A tryptophan, set in a strand among charged and polar neighbours, is the landmark of this site on the Arabidopsis thaliana E3 ubiquitin-protein ligase RKP. The binder is a 123-residue nanobody.

Target sequence: KLHGDLDVSVSQREGISVVHHGVGPPIVGLEEFSICGDIRIVKPPLVLESLALFSSARANACIWKGKWMYEVALETSGIQQLGWATLACPFTDQKGVGDADDSYAFDGRRVSKWNKEAEPYGQSWVAGDVIGCCIDLNCDEIYFYRNGVSLGAAFTGIRKLGPGFGYYPAISLSQGERCELNFGAYPF

Starting design: QVQLQESGGGLVQAGGSLRLSCTTSGFTFSHYAFSWFRQAPGEEREFVGAISWSGGETDYADSVKGRFTISRDNAKNTFYLQMNSLKTEDTAVYYCAADRGLEYYHSDEYDYWGQGTQVTVSS

Predicted structure:
Amino acid sequence: KLHGDLDVSVSQREGISVVHHGVGPPIVGLEEFSICGDIRIVKPPLVLESLALFSSARANACIWKGKWMYEVALETSGIQQLGWATLACPFTDQKGVGDADDSYAFDGRRVSKWNKEAEPYGQSWVAGDVIGCCIDLNCDEIYFYRNGVSLGAAFTGIRKLGPGFGYYPAISLSQGERCELNFGAYPF
Amino acid sequence: QVQLQESGGGLVQAGGSLRLSCTTSGFTFSHYAFSWFRQAPGEEREFVGAISWSGGETDYADSVKGRFTISRDNAKNTFYLQMNSLKTEDTAVYYCAADRGLEYYHSDEYDYWGQGTQVTVSS
């Protein structure tokens, strides 16, 4: 068990209640030390742009129990891999969220979900869309929303973690892709 | 380090067949779309064909449709160009290319390129 439960409430959207059990600061942000690639960060709001061919980042908080949601407002509509990863998930200049079995991603440019391999999932996205990224560790599910509309469960029976470990919000961006992250600092 | 390496080129008589391979390393093969291009001396590089990241879609230049087939083998990190009914005008250096996008580009705006392999079709 990690140090204490993270007591973070996220605004309900369409009846969804997100309750966190994890470790992190009271206001969740990006873990800048562990960025792979090259990401330009503008605050406020939290806007990311990949300057490298492929870049990846995690939030600075995770959960190991309960439900959590964050949103990604797309400023561009190319290849991005949005989802959840463990701390140990390797990010390289070629591998990002969803490329290893301890990470899970949705990519609306390729209309696929990723956990080592791709499967068809979701809908194509356009700039201006807001993607909800949800994890439910009570039911071991990951699911996504597009502009408030459920895309259905993407992953079920997600990998359970060993001691001292949890799932982080995590994203990967192809070159020139830009998005704004909302980890709950303002209403969904 | 990303690498693409073509192999299987050589000399072949018109009407014959040849299979090119592009072996890749340094990236997650299943995330990439792949294309073949070719360039004859004194000419611009020309699109030959492409296969999507999923393998579900292929596209070919009109000059090769029905004669050339692209395939991929994710287990071997390799994709192929099967060339049948070869003609002298197919003589060129053939390049493999990889791009993370979904769409095939007839232009040469791909992320990564191989070094090329010579195909010579004699009459």

Numbering runs sequentially along each chain and follows no antibody scheme. All structures here are computer models, and all binding effects are predicted from them rather than measured. Each round mutates the working design, the best binder so far.

## Round 1: S54Y

Problem: True or false: relative to the starting design, S54Y in CDR2 is predicted to favor binding.

Solution: False; predicted binding stays equally poor. The starting nanobody has no reliable placement on RKP, and exchanging this small serine for an aromatic ring does not give it one. The mutation is dropped.

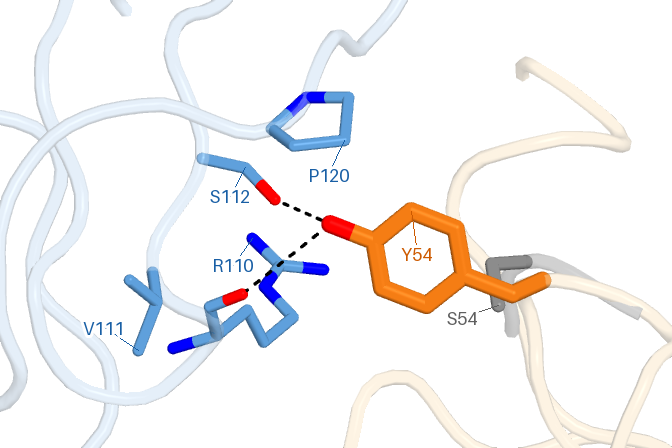
S54Y is shown with the old side chain in gray, the new one in orange, and target R110, V111, S112 and P120 in blue. Only one of the repeated predictions is pictured each time, with dashes for its possible hydrogen bonds; some don't hold up in repeat predictions, and the text doesn't count them.

## Round 2: H31N+W53Y+E57S

Problem: Classify the predicted effect of H31N+W53Y+E57S on affinity: enhancing, neutral or detrimental?

Solution: Neutral; the prediction is as poor as before. These mutations shrink one CDR1 and two CDR2 side chains and remove a negative charge, but the binding mode remains too uncertain for contacts to be read. The starting design stays.

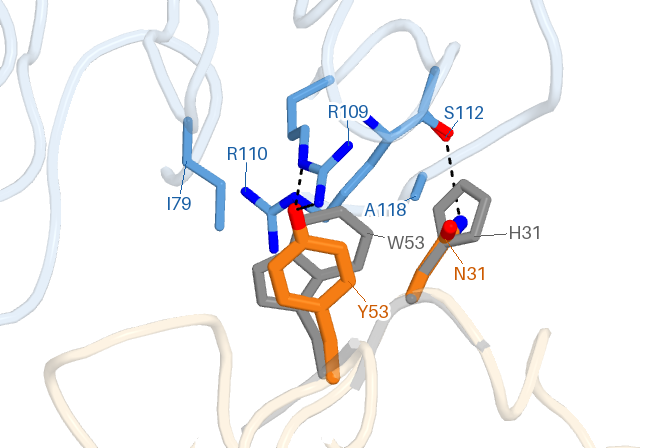
W53Y and H31N appear with target I79, R109, R110, S112 and A118, the old binder overlaid on the new pose.

## Round 3: T28Y

Problem: What verdict would you give T28Y, in CDR1, for binding the target?

Solution: Favorable; predicted binding rises sharply. The nanobody now docks in a defined way. Its Y28 lies against target Q94, K95 and D99, hydrogen-bonds to the backbone of target K116, and uses its own backbone to bond with Q94. A broad ring with a polar tip plausibly spans these loops as threonine cannot. T28Y enters the working design.

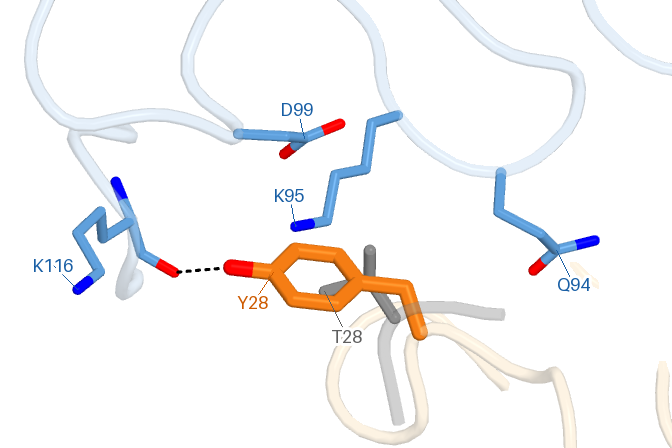
T28Y is shown with target Q94, K95, D99 and K116.

## Round 4: L102I

Problem: Is it true that L102I, in CDR3, would leave predicted binding unaffected?

Solution: Yes, essentially unaffected. Binder L102 has no lasting contact with RKP, whereas I102 rests against target R109 and R110. Arginine stems can accommodate a nonpolar neighbour, but the added contact brings no clear benefit here. Leucine stays.

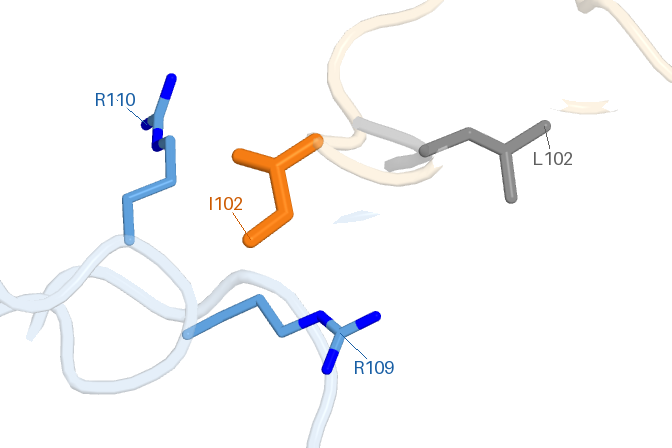
L102I appears with target R109 and R110, the old binder overlaid on the new pose.

## Round 5: Y28D+Y105T

Problem: Does Y28D+Y105T strengthen the binder's modelled hold on the target?

Solution: No, predicted binding gets far weaker. The defined docking disappears. Binder Y105 in CDR3 has no regular target partner, so suspicion falls on position 28, where aspartate removes the ring and may bring a negative charge near target D99. This round cannot separate the two mutations, and neither is kept.

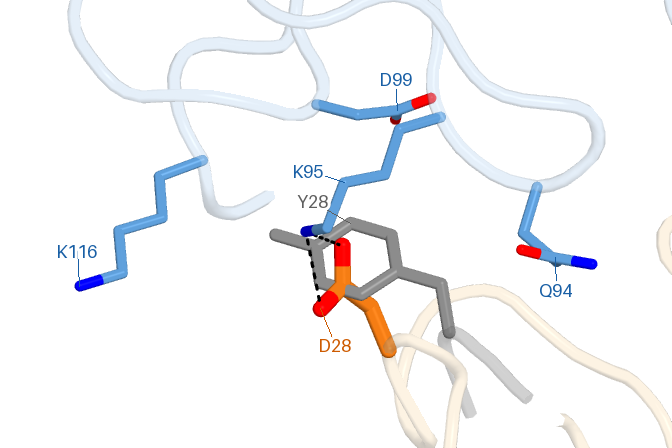
Y28D is shown with target Q94, K95, D99 and K116.

## Round 6: S30K+F34M+D59Y

Problem: Does S30K+F34M+D59Y impair predicted binding?

Solution: Yes, binding is impaired in the model. In CDR1, S30 only grazes target W114 and E117, while K30 forms a salt bridge with E117 and a hydrogen bond to the target K116 backbone. However, binder Y28 loses its own bond to that backbone, and binder Y32 stops resting on target Q94.

Binder positions 34 and 59 stay off the interface, though they might affect loop shape. The losses may outweigh the gains, but no single mutation can be blamed. All are discarded.

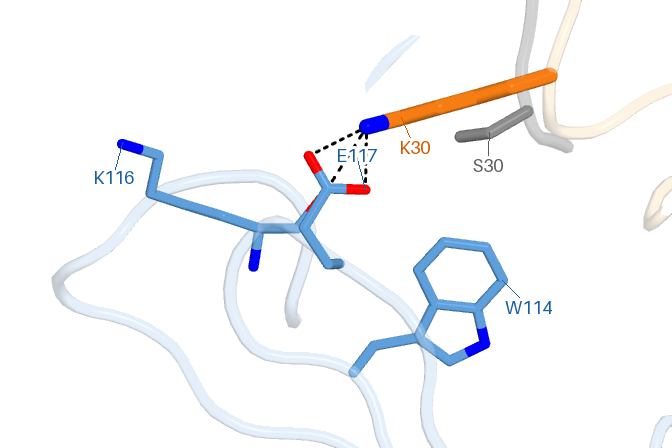
S30K is shown with target W114, K116 and E117.

## Round 7: Y28D+D108S

Problem: True or false: relative to the working design, Y28D+D108S would favor binding.

Solution: False; it is predicted to disfavor binding strongly. Again the nanobody cannot be placed reliably. Its D108 in CDR3 has no persistent target contact to lose, so removal of the Y28 ring from target Q94, K95 and D99 is the likelier cause in this background, as in round 5. The working design is unchanged.

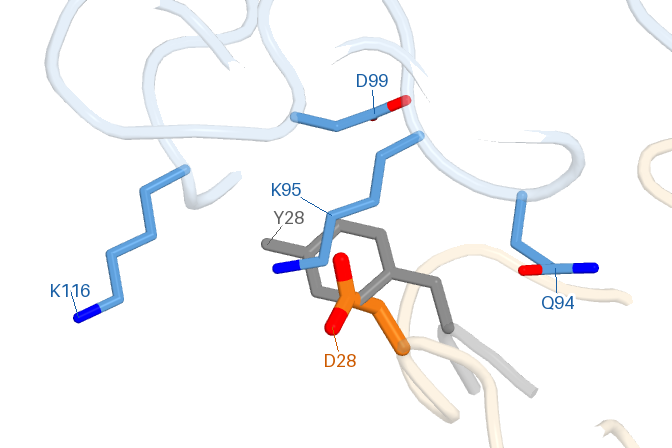
Y28D appears alongside target Q94, K95, D99 and K116.

## Round 8: S30K+Y105T+H106S

Problem: Classify the predicted effect of S30K+Y105T+H106S on affinity: enhancing, neutral or detrimental?

Solution: Enhancing, though only slightly. In place of serine's glancing touch, binder K30 lies along target W114, bonds to the K116 backbone and pairs with E117. Lysine suits such a spot, offering a hydrocarbon stem to the ring and a positive tip to the acid.

Binder positions 105 and 106 engage nothing on RKP consistently, before or after, yet binder R100 gains a salt bridge with target D99, perhaps because CDR3 settles differently. The mutations share the credit and are all carried forward.

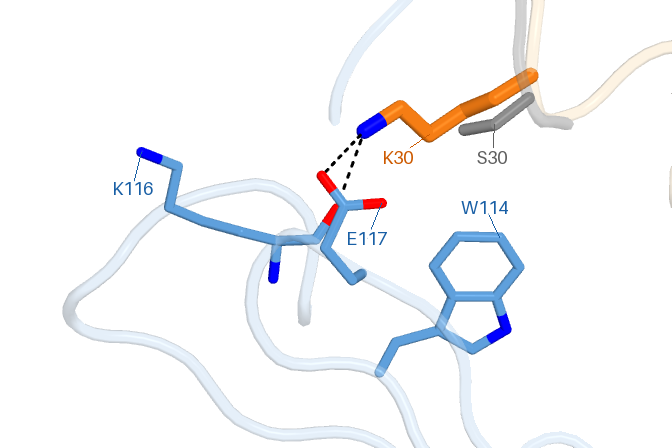
S30K appears alongside target W114, K116 and E117.

## Round 9: Y28T+T105Y+S106H

Problem: What verdict would you give Y28T+T105Y+S106H for binding the target?

Solution: Unfavorable; predicted binding goes down. Binder T28 touches and hydrogen-bonds with target Q94 but lacks tyrosine's contact with K95 and D99. Binder positions 105 and 106 remain off the interface, while the bridge from binder R100 to target D99 is lost. The reversions are rejected.

This variant is simply the starting design plus S30K, and it still docks, which suggests that K30 helps position the binder.

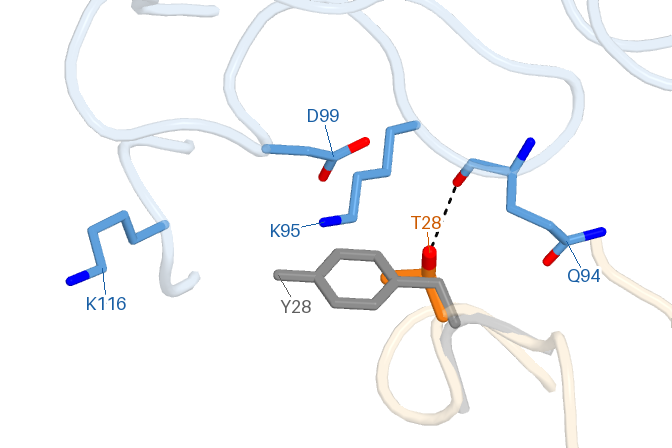
Y28T is shown with target Q94, K95, D99 and K116.

## Round 10: Y28D+L102I+E103Y+S107P+D108S

Problem: Is it true that Y28D+L102I+E103Y+S107P+D108S would leave binding unaffected?

Solution: No, binding is predicted to rise. Binder D28 keeps the backbone bond to target Q94 and the packing against Q94 and K95, and adds a salt bridge with K95. There are apparent costs: D28 sits near the negative target D99, while binder K30 loses its bridge to target E117 and lies near the positive K95.

In CDR3, L102 only brushes target I79, whereas I102 leans on target R109. E103Y gives up a salt bridge with R109. Binder positions 107 and 108 have no steady partners on RKP, although proline may stiffen the loop.

Aspartate at 28 thus accompanies a gain after two heavy losses. K30 and the altered CDR3 may sustain a pose in which it can reach target K95, but no mutation is isolated. All five join the working design.

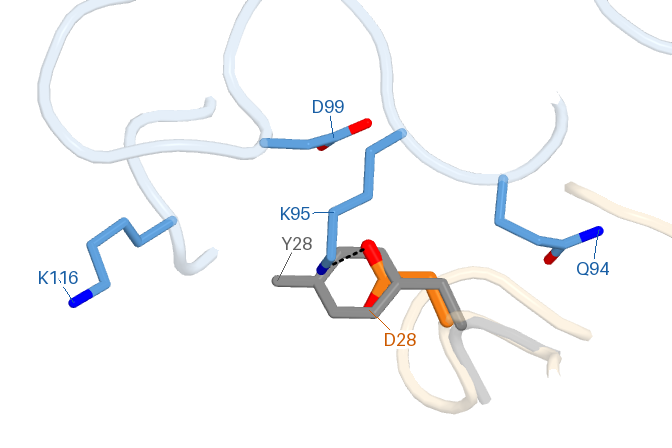
Y28D is drawn with target Q94, K95, D99 and K116.

## Round 11: H31Y+W53L+D111I

Problem: Does H31Y+W53L+D111I strengthen how the binder holds onto the target?

Solution: No, the predicted hold is much weaker. In the working design, H31 hydrogen-bonds to target D99 and R110 and nestles against D99 and W114. Binder W53 covers target R110, W114 and A118, and binder D111 touches target L53.

With all three replaced, no dependable docking remains. Tyrosine may be too long for the histidine's niche, and leucine too small to replace tryptophan, but their separate effects are unknown. None is kept.

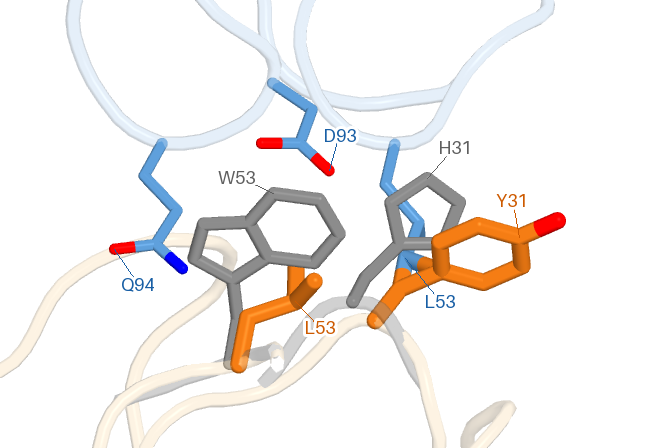
H31Y and W53L appear with target L53, D93 and Q94, the old binder overlaid on the new pose.

## Round 12: Y103E

Problem: Does Y103E, in CDR3, impair binding to the target?

Solution: No, it improves predicted binding. Neither residue at binder position 103 holds a stable target contact, and the earlier bridge with target R109 does not return. Neighbouring I102 does gain contact with target I79, a good nonpolar match. Glutamate may favor a loop shape that permits this, though the contacts give no direct explanation. E103 is kept.

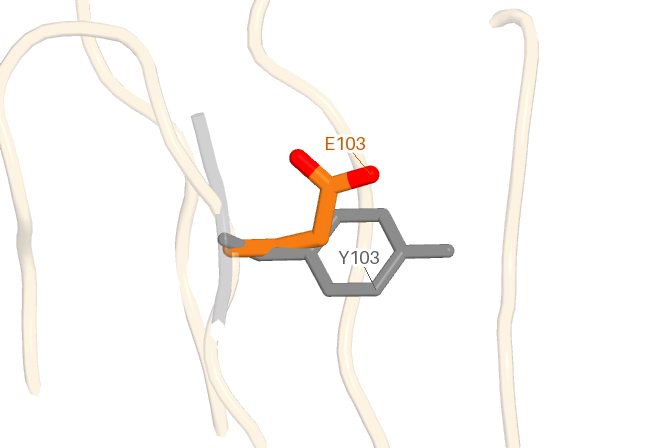
Y103E is shown with no target residue near enough to draw.

## Round 13: Y32N+W53Q

Problem: True or false: relative to the working design, Y32N+W53Q would favor binding.

Solution: False; predicted binding falls steeply. Binder Y32 rests on and hydrogen-bonds to target Q94, while binder W53 spreads over target R110, W114 and A118. With both replaced, the model finds no convincing arrangement. The amides can still form hydrogen bonds, so lost aromatic surface at either or both positions is a likely cause. Both rings stay.

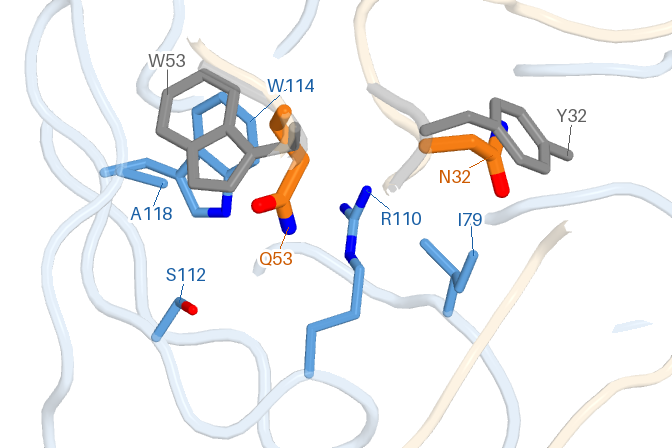
W53Q and Y32N appear with target I79, R110, S112, W114 and A118, the old binder overlaid on the new pose.

## Round 14: K30H

Problem: Classify the predicted effect of K30H on affinity: enhancing, neutral or detrimental?

Solution: Neutral. Binder H30 preserves the contact with target W114, touches and hydrogen-bonds to E117, and removes the like-charge pairing with K95. In exchange, the bond to the target K116 backbone goes, as does the packing of binder D28 against target Q94. These changes seem to cancel, and lysine stays.

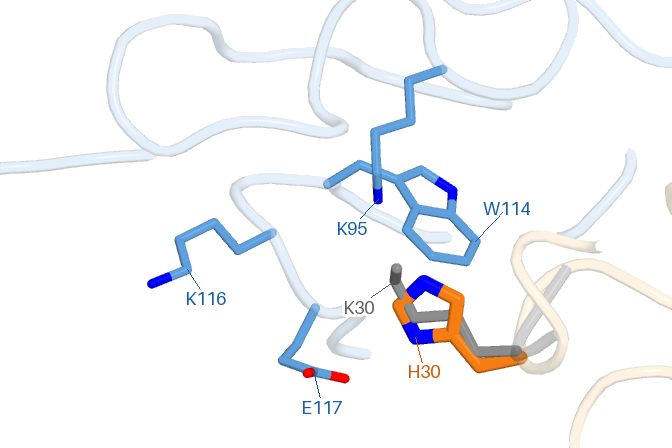
K30H is shown with target K95, W114, K116 and E117.

## What the predictions favor

The best design comes from round 12 and is predicted to bind far better than the start, with a confidently modelled interface. Relative to the start, it carries T28D+S30K+L102I+Y105T+H106S+S107P+D108S.

Final design: QVQLQESGGGLVQAGGSLRLSCTTSGFDFKHYAFSWFRQAPGEEREFVGAISWSGGETDYADSVKGRFTISRDNAKNTFYLQMNSLKTEDTAVYYCAADRGIEYTSPSEYDYWGQGTQVTVSS

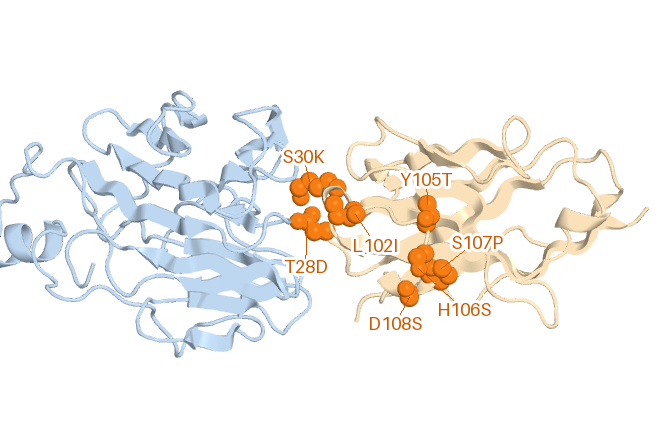
The final complex shows the target in pale blue, the binder in pale orange, and side chains that differ from the start as orange spheres.

The predictions favor a CDR1 that engages both the target's Q94–D99 loop and W114. Binder position 28 suits tyrosine, or aspartate paired with target K95 when K30 and the revised CDR3 are present. Position 30 suits lysine or histidine, each combining contact with target W114 and a polar bond. Binder H31, Y32 and W53 supply rings for packing, and the first two add hydrogen bonds.

In CDR3, the favored design uses a long, positive R100 to reach target F54, Q81, Q94 and D99, and a nonpolar I102 against target I79 and R109. Binder D111 and Y112 meet target L53, and glutamate is preferred to tyrosine at binder position 103.

The predictions argue against introducing D28 without its accompanying changes, and against replacing binder H31, Y32 or W53, although those three are tested only in combinations. They also caution against judging a mutation by one new contact, since contacts elsewhere may be lost in exchange.